Designing a nanobody against an Fe-S oxidoreductase

How do you cover an oily protein surface without stranding the polar groups scattered across it? This site, on an Fe-S oxidoreductase from unclassified Thermoplasmatales (possibly just one domain of it), poses that problem: its helices and loops mix leucine, isoleucine and phenylalanine with charged and amide side chains. Every structure and binding outcome here is predicted, not measured.

Target sequence: MNVKIIKSLKKIYISIPSFNCQNCHQCCGPIIWFEPEEILIKDYLIKKKINRIIWTKEEFKHNKMRCPYIINDKCIIYPVRPIVCRLQGNISDLKCKLSTNCKLMSQNELNFIREEFIKLIKQTNGINILYSTYKPEYESVP

Starting nanobody: QVQLVESGGGLVQPGRSLRLSCAASGYTFFLFDMAWYRQAPGKQRELVASITYNGSTNYADSVKGRFTISRDNGKNTVYLQMNSLKPEDTAVYYCNVEDLGYWGQGTQVTVSS

Predicted starting complex, target first:
């Protein structure tokens, strides 16, 4: 169950090339993640005694749309960051503006990771469950 | 729960153009195939156009040459440019995440003289 899901997710993460982030945090903004990622993130937050942070639209605006988990210019959930944060700088659509020497993932590598991740989402019955750093505008509609 | 938000619909005269947008607040589209569907009153929902995660497109025969689907993954937005609109294009248009089955609430397009 969770052990099997975590193993599968970690295999996906290992397949994504390491990227030498310059810690400018220009790409670190509001994020959403799925149930497989939440299993790993939830465990990490508990073990490290990190409070879950969910910001309102106003809180994001006051913080220039930066991710709330950036503390002292460091991502305090870096080891368990969602897949979207791992793909930054590794694909042509999400090139890092500060890096001039990125190796980009091939289309085949990206498609393999994409297919495995979608499969994992469906296995967790988490297709209708999303997690985020912000309160969705939809929830405020009567 | 994530909401896909369609915009750009409205009432227009035949022969005019509209551009629909579909975005999710903070939702990342770059891993997923996306599509536009439409449903006219009393009819089944039908595929209008689709675009794969890497940009390949497909169109219903009834809209080929008039409609263009595109995506901007940096903005998490999918567009439908609708040119040379006809009364038979009147429908509610829905954005859809093909891989996951998420649907937007729809935007009304009415083409009438």
């Amino acid at each position: 169950m969770n052990v099997k899901i975590i193993k599968s997710l970690k295999k996906i993460y290992i397949s994504i090339p390491s990227f030498n982030c310059q810690n400018c945090h220009q790409c670190c903004g509001p994020i959403i993640w799925f149930e497989p990622e939440e299993i790993l993130i939830k465990d990490y937050l508990i073990k490290k005694k990190i409070n879950r942070i969910i910001w309102t639209k106003e809180e994001f605006k006051h913080n220039k749309m930066r991710c709330p988990y950036i503390i002292n210019d460091k991502c305090i959930i870096y080891p368990v960051r969602p897949i979207v944060c791992r793909l930054q700088g590794n694909i042509s659509d999400l090139k890092c503006k500060l890096s001039t020497n990125c190796k980009l993932m091939s289309q085949n590598e990206l498609n393999f990771i994409r297919e495995e991740f979608i499969k994992l989402i469906k296995q967790t019955n988490g297709i209708n469950i999303l997690y985020s750093t912000y309160k969705p505008e939809y929830e405020s509609v009567p | 729960q994530v909401q896909l938000v369609e915009s750009g619909g409205g009432l227009v005269q035949p022969g005019r153009s509209l551009r629909l947008s579909c975005a999710a607040s903070g939702y990342t589209f770059f891993l997923f195939d996306m599509a536009w569907y439409r449903q006219a009153p009393g009819k089944q929902r039908e595929l209008v156009a689709s675009i794969t995660y890497n940009g390949s497109t497909n169109y219903a025969d009834s809209v080929k040459g008039r409609f263009t689907i595109s995506r901007d993954n940096g903005k998490n937005t999918v567009y439908l440019q609708m040119n040379s609109l006809k009364p038979e294009d009147t429908a509610v248009y829905y954005c859809n995440v093909e891989d996951l089955g998420y649907w937007g609430q729809g935007t009304q397009v009415t083409v009438s003289s």

Residues are numbered sequentially along each chain, not by an antibody scheme. At the start, the binder's CDR1 loop lies across the target's Phe34, Leu87 and neighboring hydrophobic residues, CDR2 meets the helix carrying Asn111 and Arg114, and CDR3 reaches Ile118 and Ile127. All substitutions are in the binder, and each mutant is compared with the parent sequence, the best design so far.

1. Is Tyr27Leu/Leu31Trp/Leu100Trp predicted to bind better or worse than the parent sequence? Worse. In the parent, CDR1's Tyr27 and CDR3's Leu100 rest against the target's Phe34, while CDR1's Leu31 meets target Leu87, Arg114 and Phe117. The mutant cannot be placed reliably. The bulky tryptophans may crowd the interface, but no substitution can be singled out.

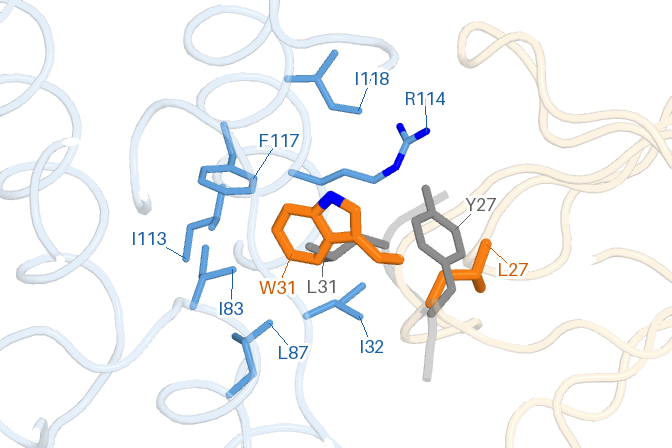
Leu31Trp and Tyr27Leu near target Leu87, Arg114 and Phe117, with old side chains gray, new ones orange and target residues blue. Dashes in these pictures mark polar contacts in a single prediction; the text follows the consensus of the predictions, so the two can differ.

2. Does Tyr27Pro/Asp33Asn/Tyr53Phe improve or worsen predicted binding? It improves it. Position 27 trades the target's Phe34 for Val84. In CDR1, Asn33 gives up the salt bridge to target Arg114. In CDR2, Phe53 still lies against target Leu110, Asn111 and Arg114, but loses the hydrogen bond to Asn111. Those polar links are evidently dispensable in this combination, though the contacts don't explain the gain. This mutant becomes the parent sequence.

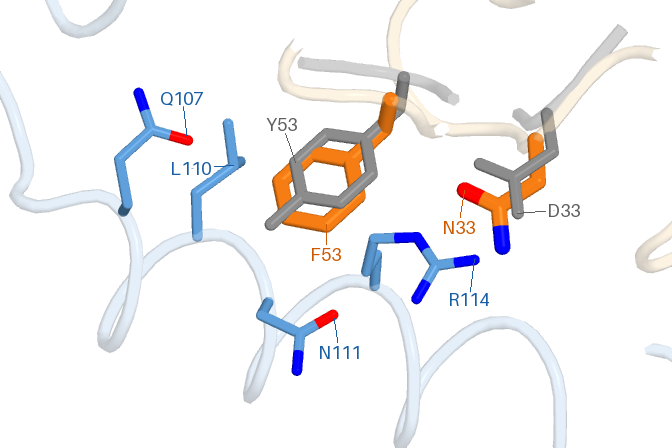
Tyr53Phe and Asp33Asn beside target Leu110, Asn111 and Arg114.

3. Up, down or flat: where does Pro27Phe/Phe30Ile/Asn54Tyr send predicted binding? Down. In CDR1, Phe30 spans the target's Val84, Leu87, Ile91 and Leu94, whereas the smaller Ile30 reaches only Ile91 and Leu94. Phe27 moves from target Val84 to Ile32, and CDR2's Tyr54 makes fuller contact with target Gln107. Poorer coverage of the hydrophobic patch is one plausible cause.

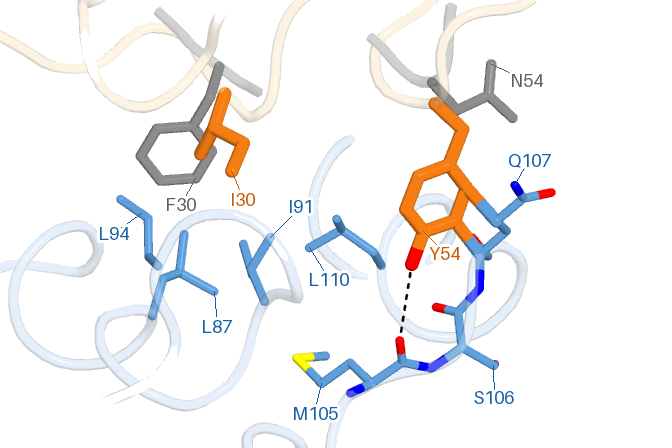
Phe30Ile and Asn54Tyr with target Leu87, Ile91, Leu94 and Gln107.

4. Should we expect Pro27Val/Leu31Asp/Asn33Tyr to bind better or worse? Far worse, and the model finds no dependable arrangement for the pair. The parent's Leu31 lies against the target's Leu87 and Arg114. An arginine might seem to invite aspartate, but its stem is hydrocarbon, and burying a charge beside leucine is costly. Losing Pro27's contact with target Val84, or enlarging the marginal Asn33, could also contribute.

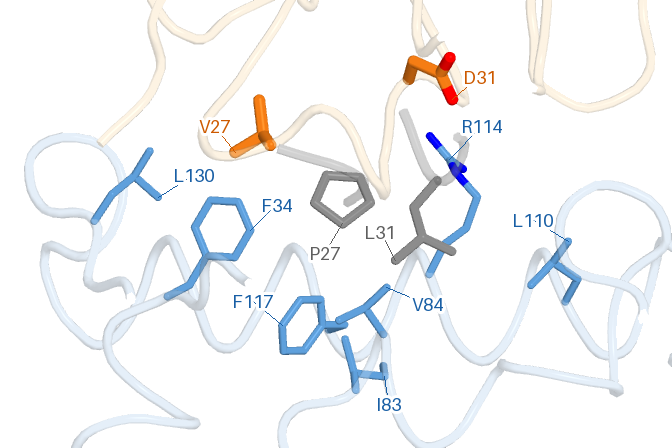
Leu31Asp and Pro27Val laid onto the parent's pose, near target Val84, Leu110 and Arg114.

5. Is Pro27Gly/Thr28Asp/Phe32Pro computed to improve binding or worsen it? To worsen it. The binder shifts, and Asp28 leaves the target's Val84 to form backbone hydrogen bonds with target Pro30 and Ile32, which Gly27 only grazes. Binder Pro32 loses the phenylalanine's contacts with target Phe34 and Ile118, and binder Phe30 slips off most of its patch. The new hydrogen bonds apparently cannot repay the lost hydrophobic contact.

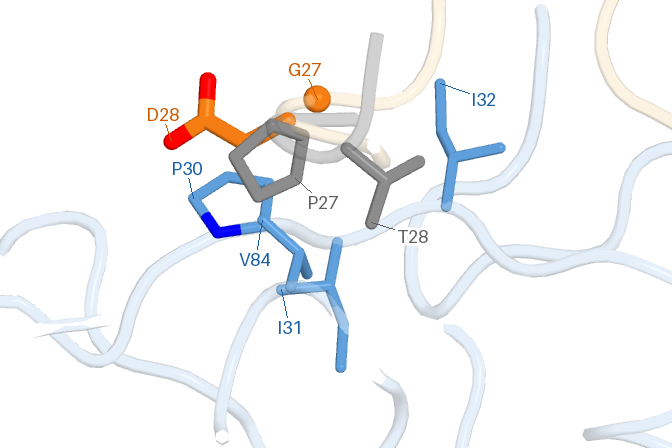
Thr28Asp and Pro27Gly near target Pro30, Ile31, Ile32 and Val84, with the old binder laid onto the new pose.

6. With Gly26Asp/Pro27Glu/Tyr102Asp, does modelled binding go up, go down or stay flat? Far down, with no trustworthy complex. In the parent, CDR1's Gly26 and Pro27 sit near the target's Ile32 and Val84, and CDR3's Tyr102 leans on target Ile127 and hydrogen-bonds to its backbone. These neighbors probably offer carboxylates little in exchange for shedding water.

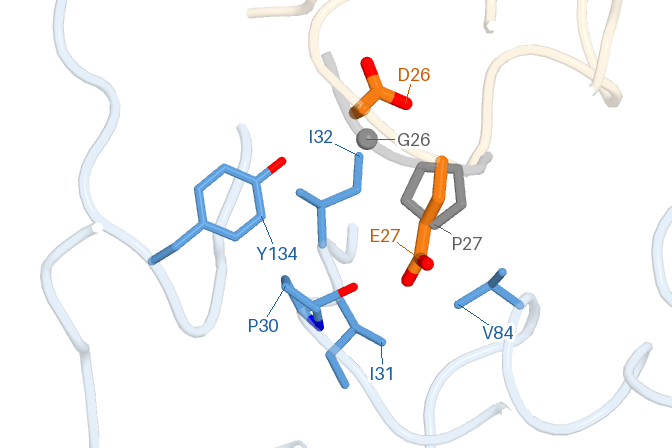
Pro27Glu and Gly26Asp near target Ile32, Val84 and Tyr134.

7. Does Phe30Met/Asp99Trp/Leu100Lys bind better or worse in the prediction? Far worse, and its position on the target is uncertain. Replacing CDR3's Asp99 removes a salt bridge to the target's Arg114. Lysine brings charge to where Leu100 meets target Phe34, Ile121 and Ile127, and methionine swaps the ring at 30 for a flexible chain. Any of these could be responsible.

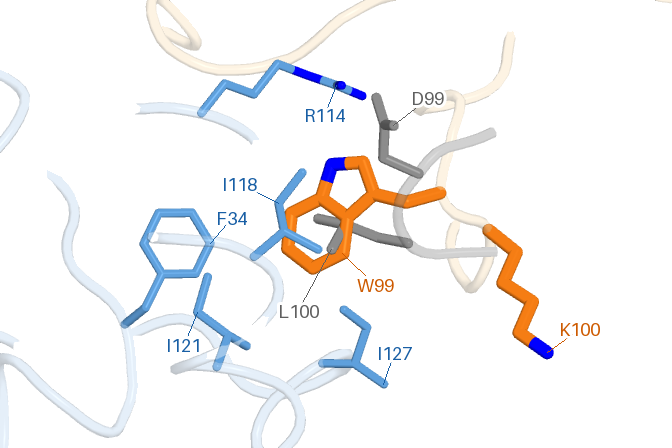
Asp99Trp and Leu100Lys among target Phe34, Arg114, Ile121 and Ile127.

8. Would Phe30Tyr/Leu31Arg/Phe53Gln improve or worsen predicted binding? It worsens it greatly, leaving no convincing bound structure. Arg31 would bring positive charge up against the target's Arg114, and Gln53 removes the ring that covers target Leu110 and Asn111. Tyr30 adds only a hydroxyl over the hydrophobic patch, and its own effect cannot be read from this combination.

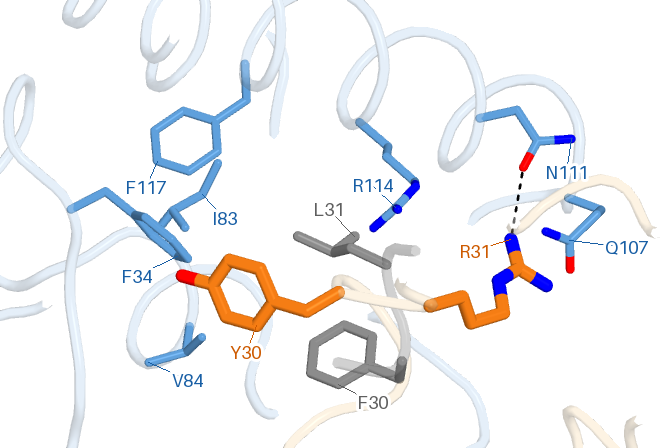
Phe30Tyr and Leu31Arg with target Val84, Arg114 and Phe117.

9. Up, down or flat: what is the forecast for Pro27Ile/Leu31Val/Phe53Tyr? Binding is predicted to go far down, and the mutant has no settled placement. Tyr53 fitted in the starting design, so suspicion falls more on CDR1. Isoleucine and valine both branch next to the backbone, which may disturb the loop where it meets the target's Val84, Leu87 and Arg114.

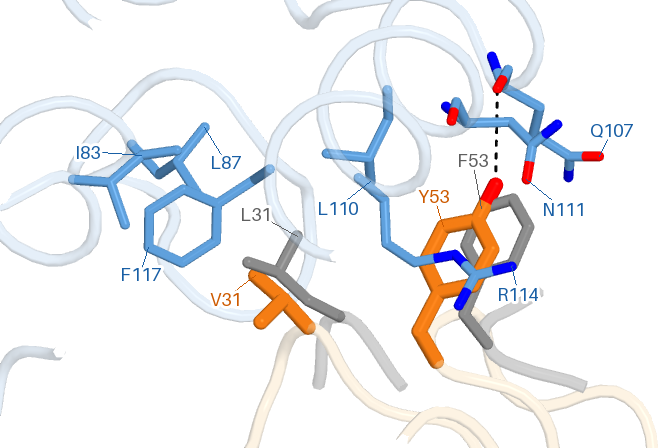
Phe53Tyr and Leu31Val near target Leu87, Asn111 and Arg114.

10. Is Gly26Phe/Phe30Tyr/Tyr102Val expected to bind better or worse than the parent sequence? Better. Tyr30 keeps the target's Leu87, Ile91 and Leu94, and exchanges Val84 for Asp93, a polar neighbor that may suit its hydroxyl. Phe26 only brushes target Leu130, and Val102 loses the hydrogen bond and most contact with target Ile127. Meanwhile, binder Pro27 moves from target Val84 to Phe34 and Leu130, and binder Leu100 leaves that Phe34. The gain may reflect this reseating, but no single substitution can claim it. All three carry forward.

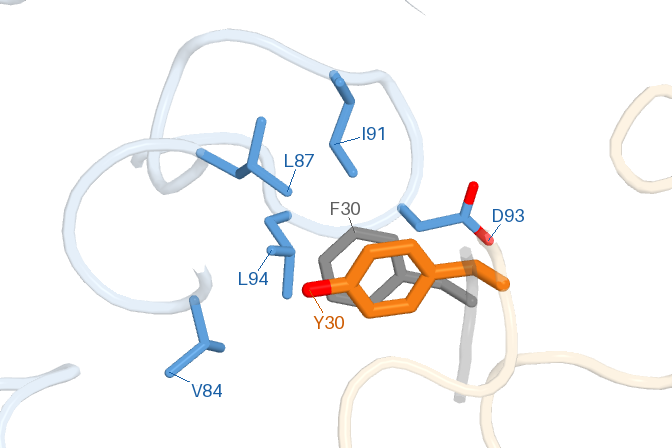
Phe30Tyr beside target Leu87, Ile91, Asp93 and Leu94.

11. Does Leu100Phe improve or worsen modelled binding? It improves it. The parent's Leu100 now rests only on the target's Ile121, whereas Phe100 reaches Ile118, Ile121, Lys122 and Ile127. Binder Val2 also gains target Ile127, although binder Tyr30 loses Asp93. This substitution acts alone, and its broad ring probably fills a hydrophobic hollow that leucine leaves partly empty. It joins the parent sequence.

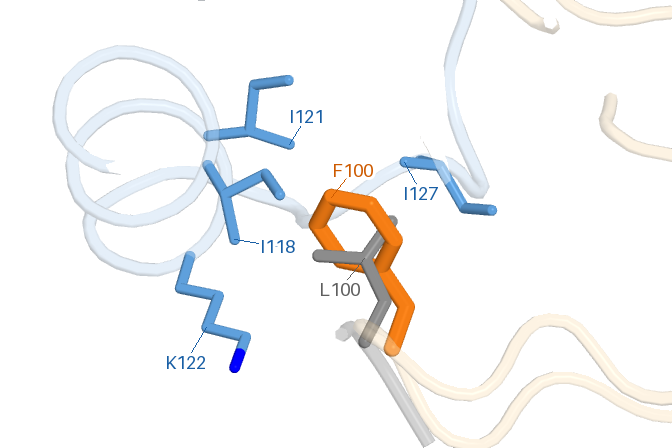
Leu100Phe among target Ile118, Ile121, Lys122 and Ile127.

12. Does Pro27Ile move predicted binding up, down or not at all? Far down. Pro27 by now nestles among the target's Ile32, Trp33, Phe34 and Leu130, while Ile27 merely skims target Ile32. Binder Leu31 also trades target Leu110 for Phe117. Both side chains are hydrophobic, so proline's compact ring and restraint on the backbone are the likelier assets.

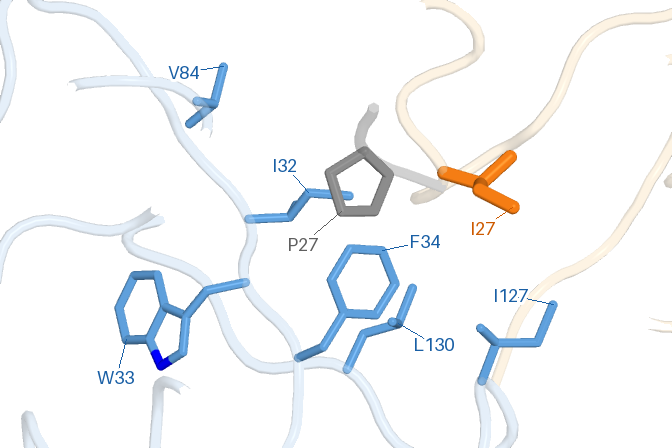
Pro27Ile with target Ile32, Trp33, Phe34 and Leu130.

13. Should Phe53Ile bind better or worse, according to the model? Far worse. Ile53 touches the same target residues, Leu110, Asn111 and Arg114, and the only contact lost is between binder Val2 and target Asn128. That hardly explains so large a drop. Perhaps a flat ring covers this helix face in a way that a branched chain cannot.

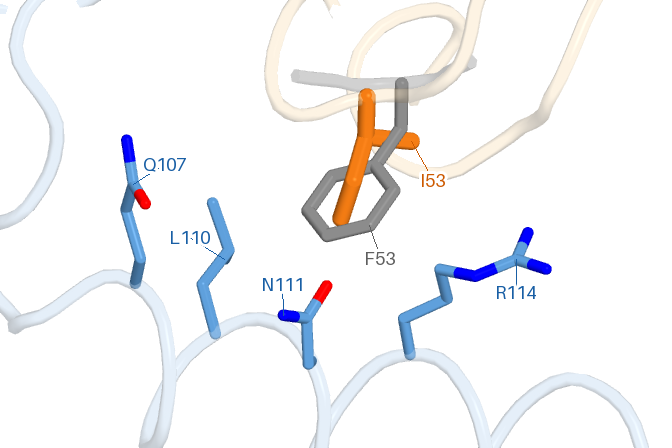
Phe53Ile against target Leu110, Asn111 and Arg114.

14. Is Leu31Ile predicted to improve or worsen binding? To worsen it sharply. Leu31 contacts the target's Leu110 and Arg114, and its backbone hydrogen-bonds to Arg114. Ile31 still touches the arginine but loses both Leu110 and the hydrogen bond. These side chains are isomers, so moving the branch toward the backbone seems enough to spoil the fit.

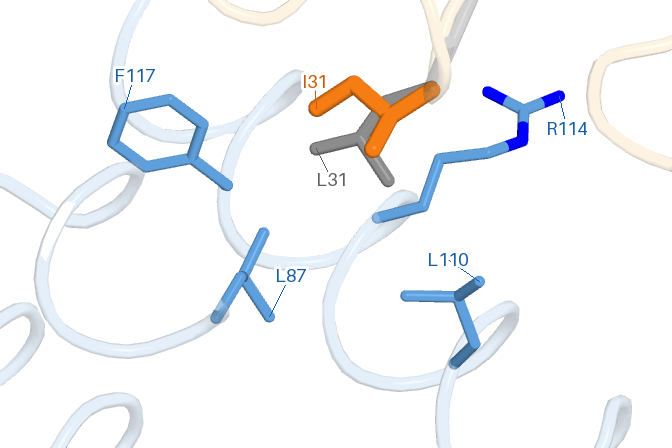
Leu31Ile near target Leu87, Leu110, Arg114 and Phe117.

15. Up, down or flat: how does Pro27Phe/Leu31Ile/Phe53Asn affect computed binding? Far down, with no credible docking. Ile31 is already costly alone. This mutant also removes the proline beside the target's Trp33 and Phe34 and the ring over target Leu110, so the losses may compound.

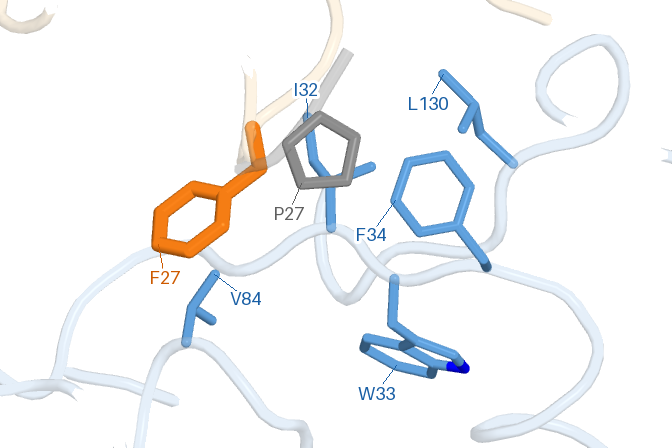
Pro27Phe laid onto the parent's pose, near target Ile32, Trp33, Phe34 and Leu130.

16. Is predicted binding better or worse with Tyr30Gln/Asp99Asn/Phe100Arg? Far worse, and the complex is too uncertain to inspect. Gln30 takes the ring away from the target's Leu87, Ile91 and Leu94, and Asn99 cannot form a salt bridge with target Arg114. Arg100 would put charge among the target's isoleucines and beside its Lys122. Each looks unfavorable, though their shares are unknown.

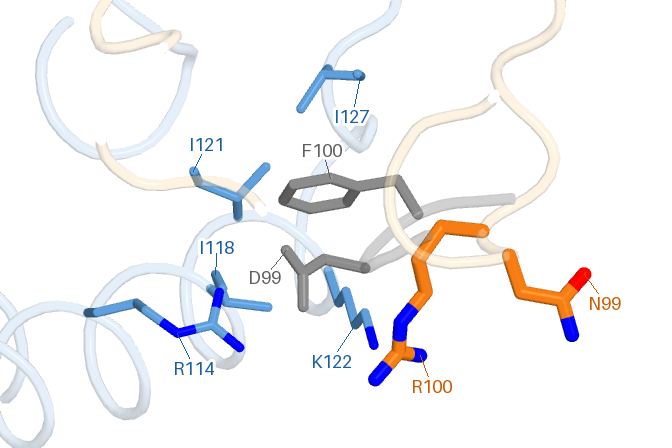
Phe100Arg and Asp99Asn laid onto the parent's pose, near target Arg114, Ile118, Ile121 and Lys122.

17. Do we expect Thr28Tyr/Phe53Leu/Phe100Trp to improve or worsen binding? The prediction worsens greatly and yields no reliable placement. The parent's Thr28 lightly touches the target's Phe34, Ile83, Val84 and Phe117, where tyrosine may lack room. Trp100 may overfill the hollow by target Ile121, and Leu53 removes the ring from the target helix. These possibilities cannot be separated.

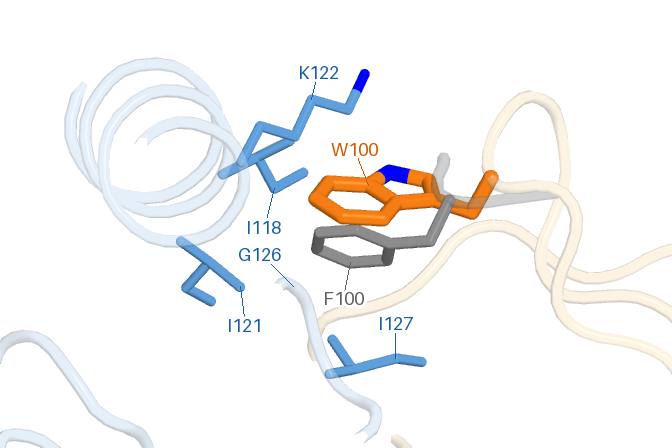
Phe100Trp laid onto the parent's pose, near target Ile118, Ile121, Lys122 and Ile127.

The best design is mutant 11, which carries Gly26Phe/Tyr27Pro/Phe30Tyr/Asp33Asn/Tyr53Phe/Leu100Phe/Tyr102Val. It is predicted to bind far better than the starting nanobody, with a confidently modelled interface.

Final sequence: QVQLVESGGGLVQPGRSLRLSCAASFPTFYLFNMAWYRQAPGKQRELVASITFNGSTNYADSVKGRFTISRDNGKNTVYLQMNSLKPEDTAVYYCNVEDFGVWGQGTQVTVSS

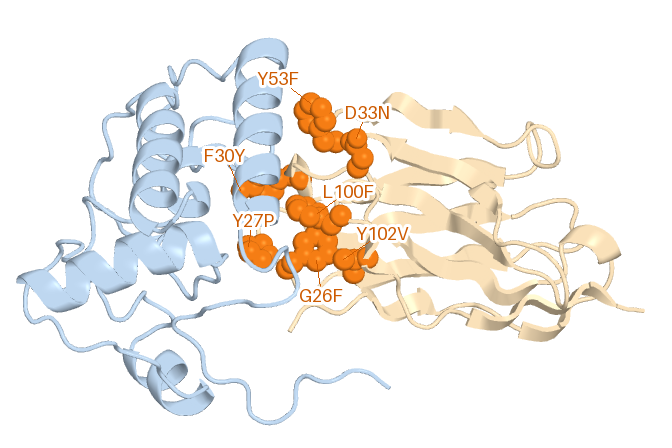
The whole final complex, with the target pale blue, the binder pale orange and side chains that differ from the start as orange spheres.

What does this target want? The predictions favor hydrophobic side chains of particular shapes. Single substitutions give the firmest evidence: proline at binder position 27 against the target's Ile32, Trp33, Phe34 and Leu130; leucine at 31 against target Leu110 and Arg114; phenylalanine at 53 along that same helix; and phenylalanine at 100 among target Ile118, Ile121, Lys122 and Ile127.

With less direct support, they favor an aromatic ring at binder position 30 over the target's Leu87, Ile91 and Leu94, and binder Phe32 against target Phe34 and Ile118. Binder Asp99 keeps its salt bridge to target Arg114, and framework Asn73 its hydrogen bond to target Asp93, while the starting polar links from positions 33, 53 and 102 appear expendable.

The predictions argue against isoleucine at binder positions 27, 31 or 53, however conservative it looks. They also discourage new charges on the hydrophobic patches and tryptophan at 31, 99 or 100, although those appear only alongside other substitutions.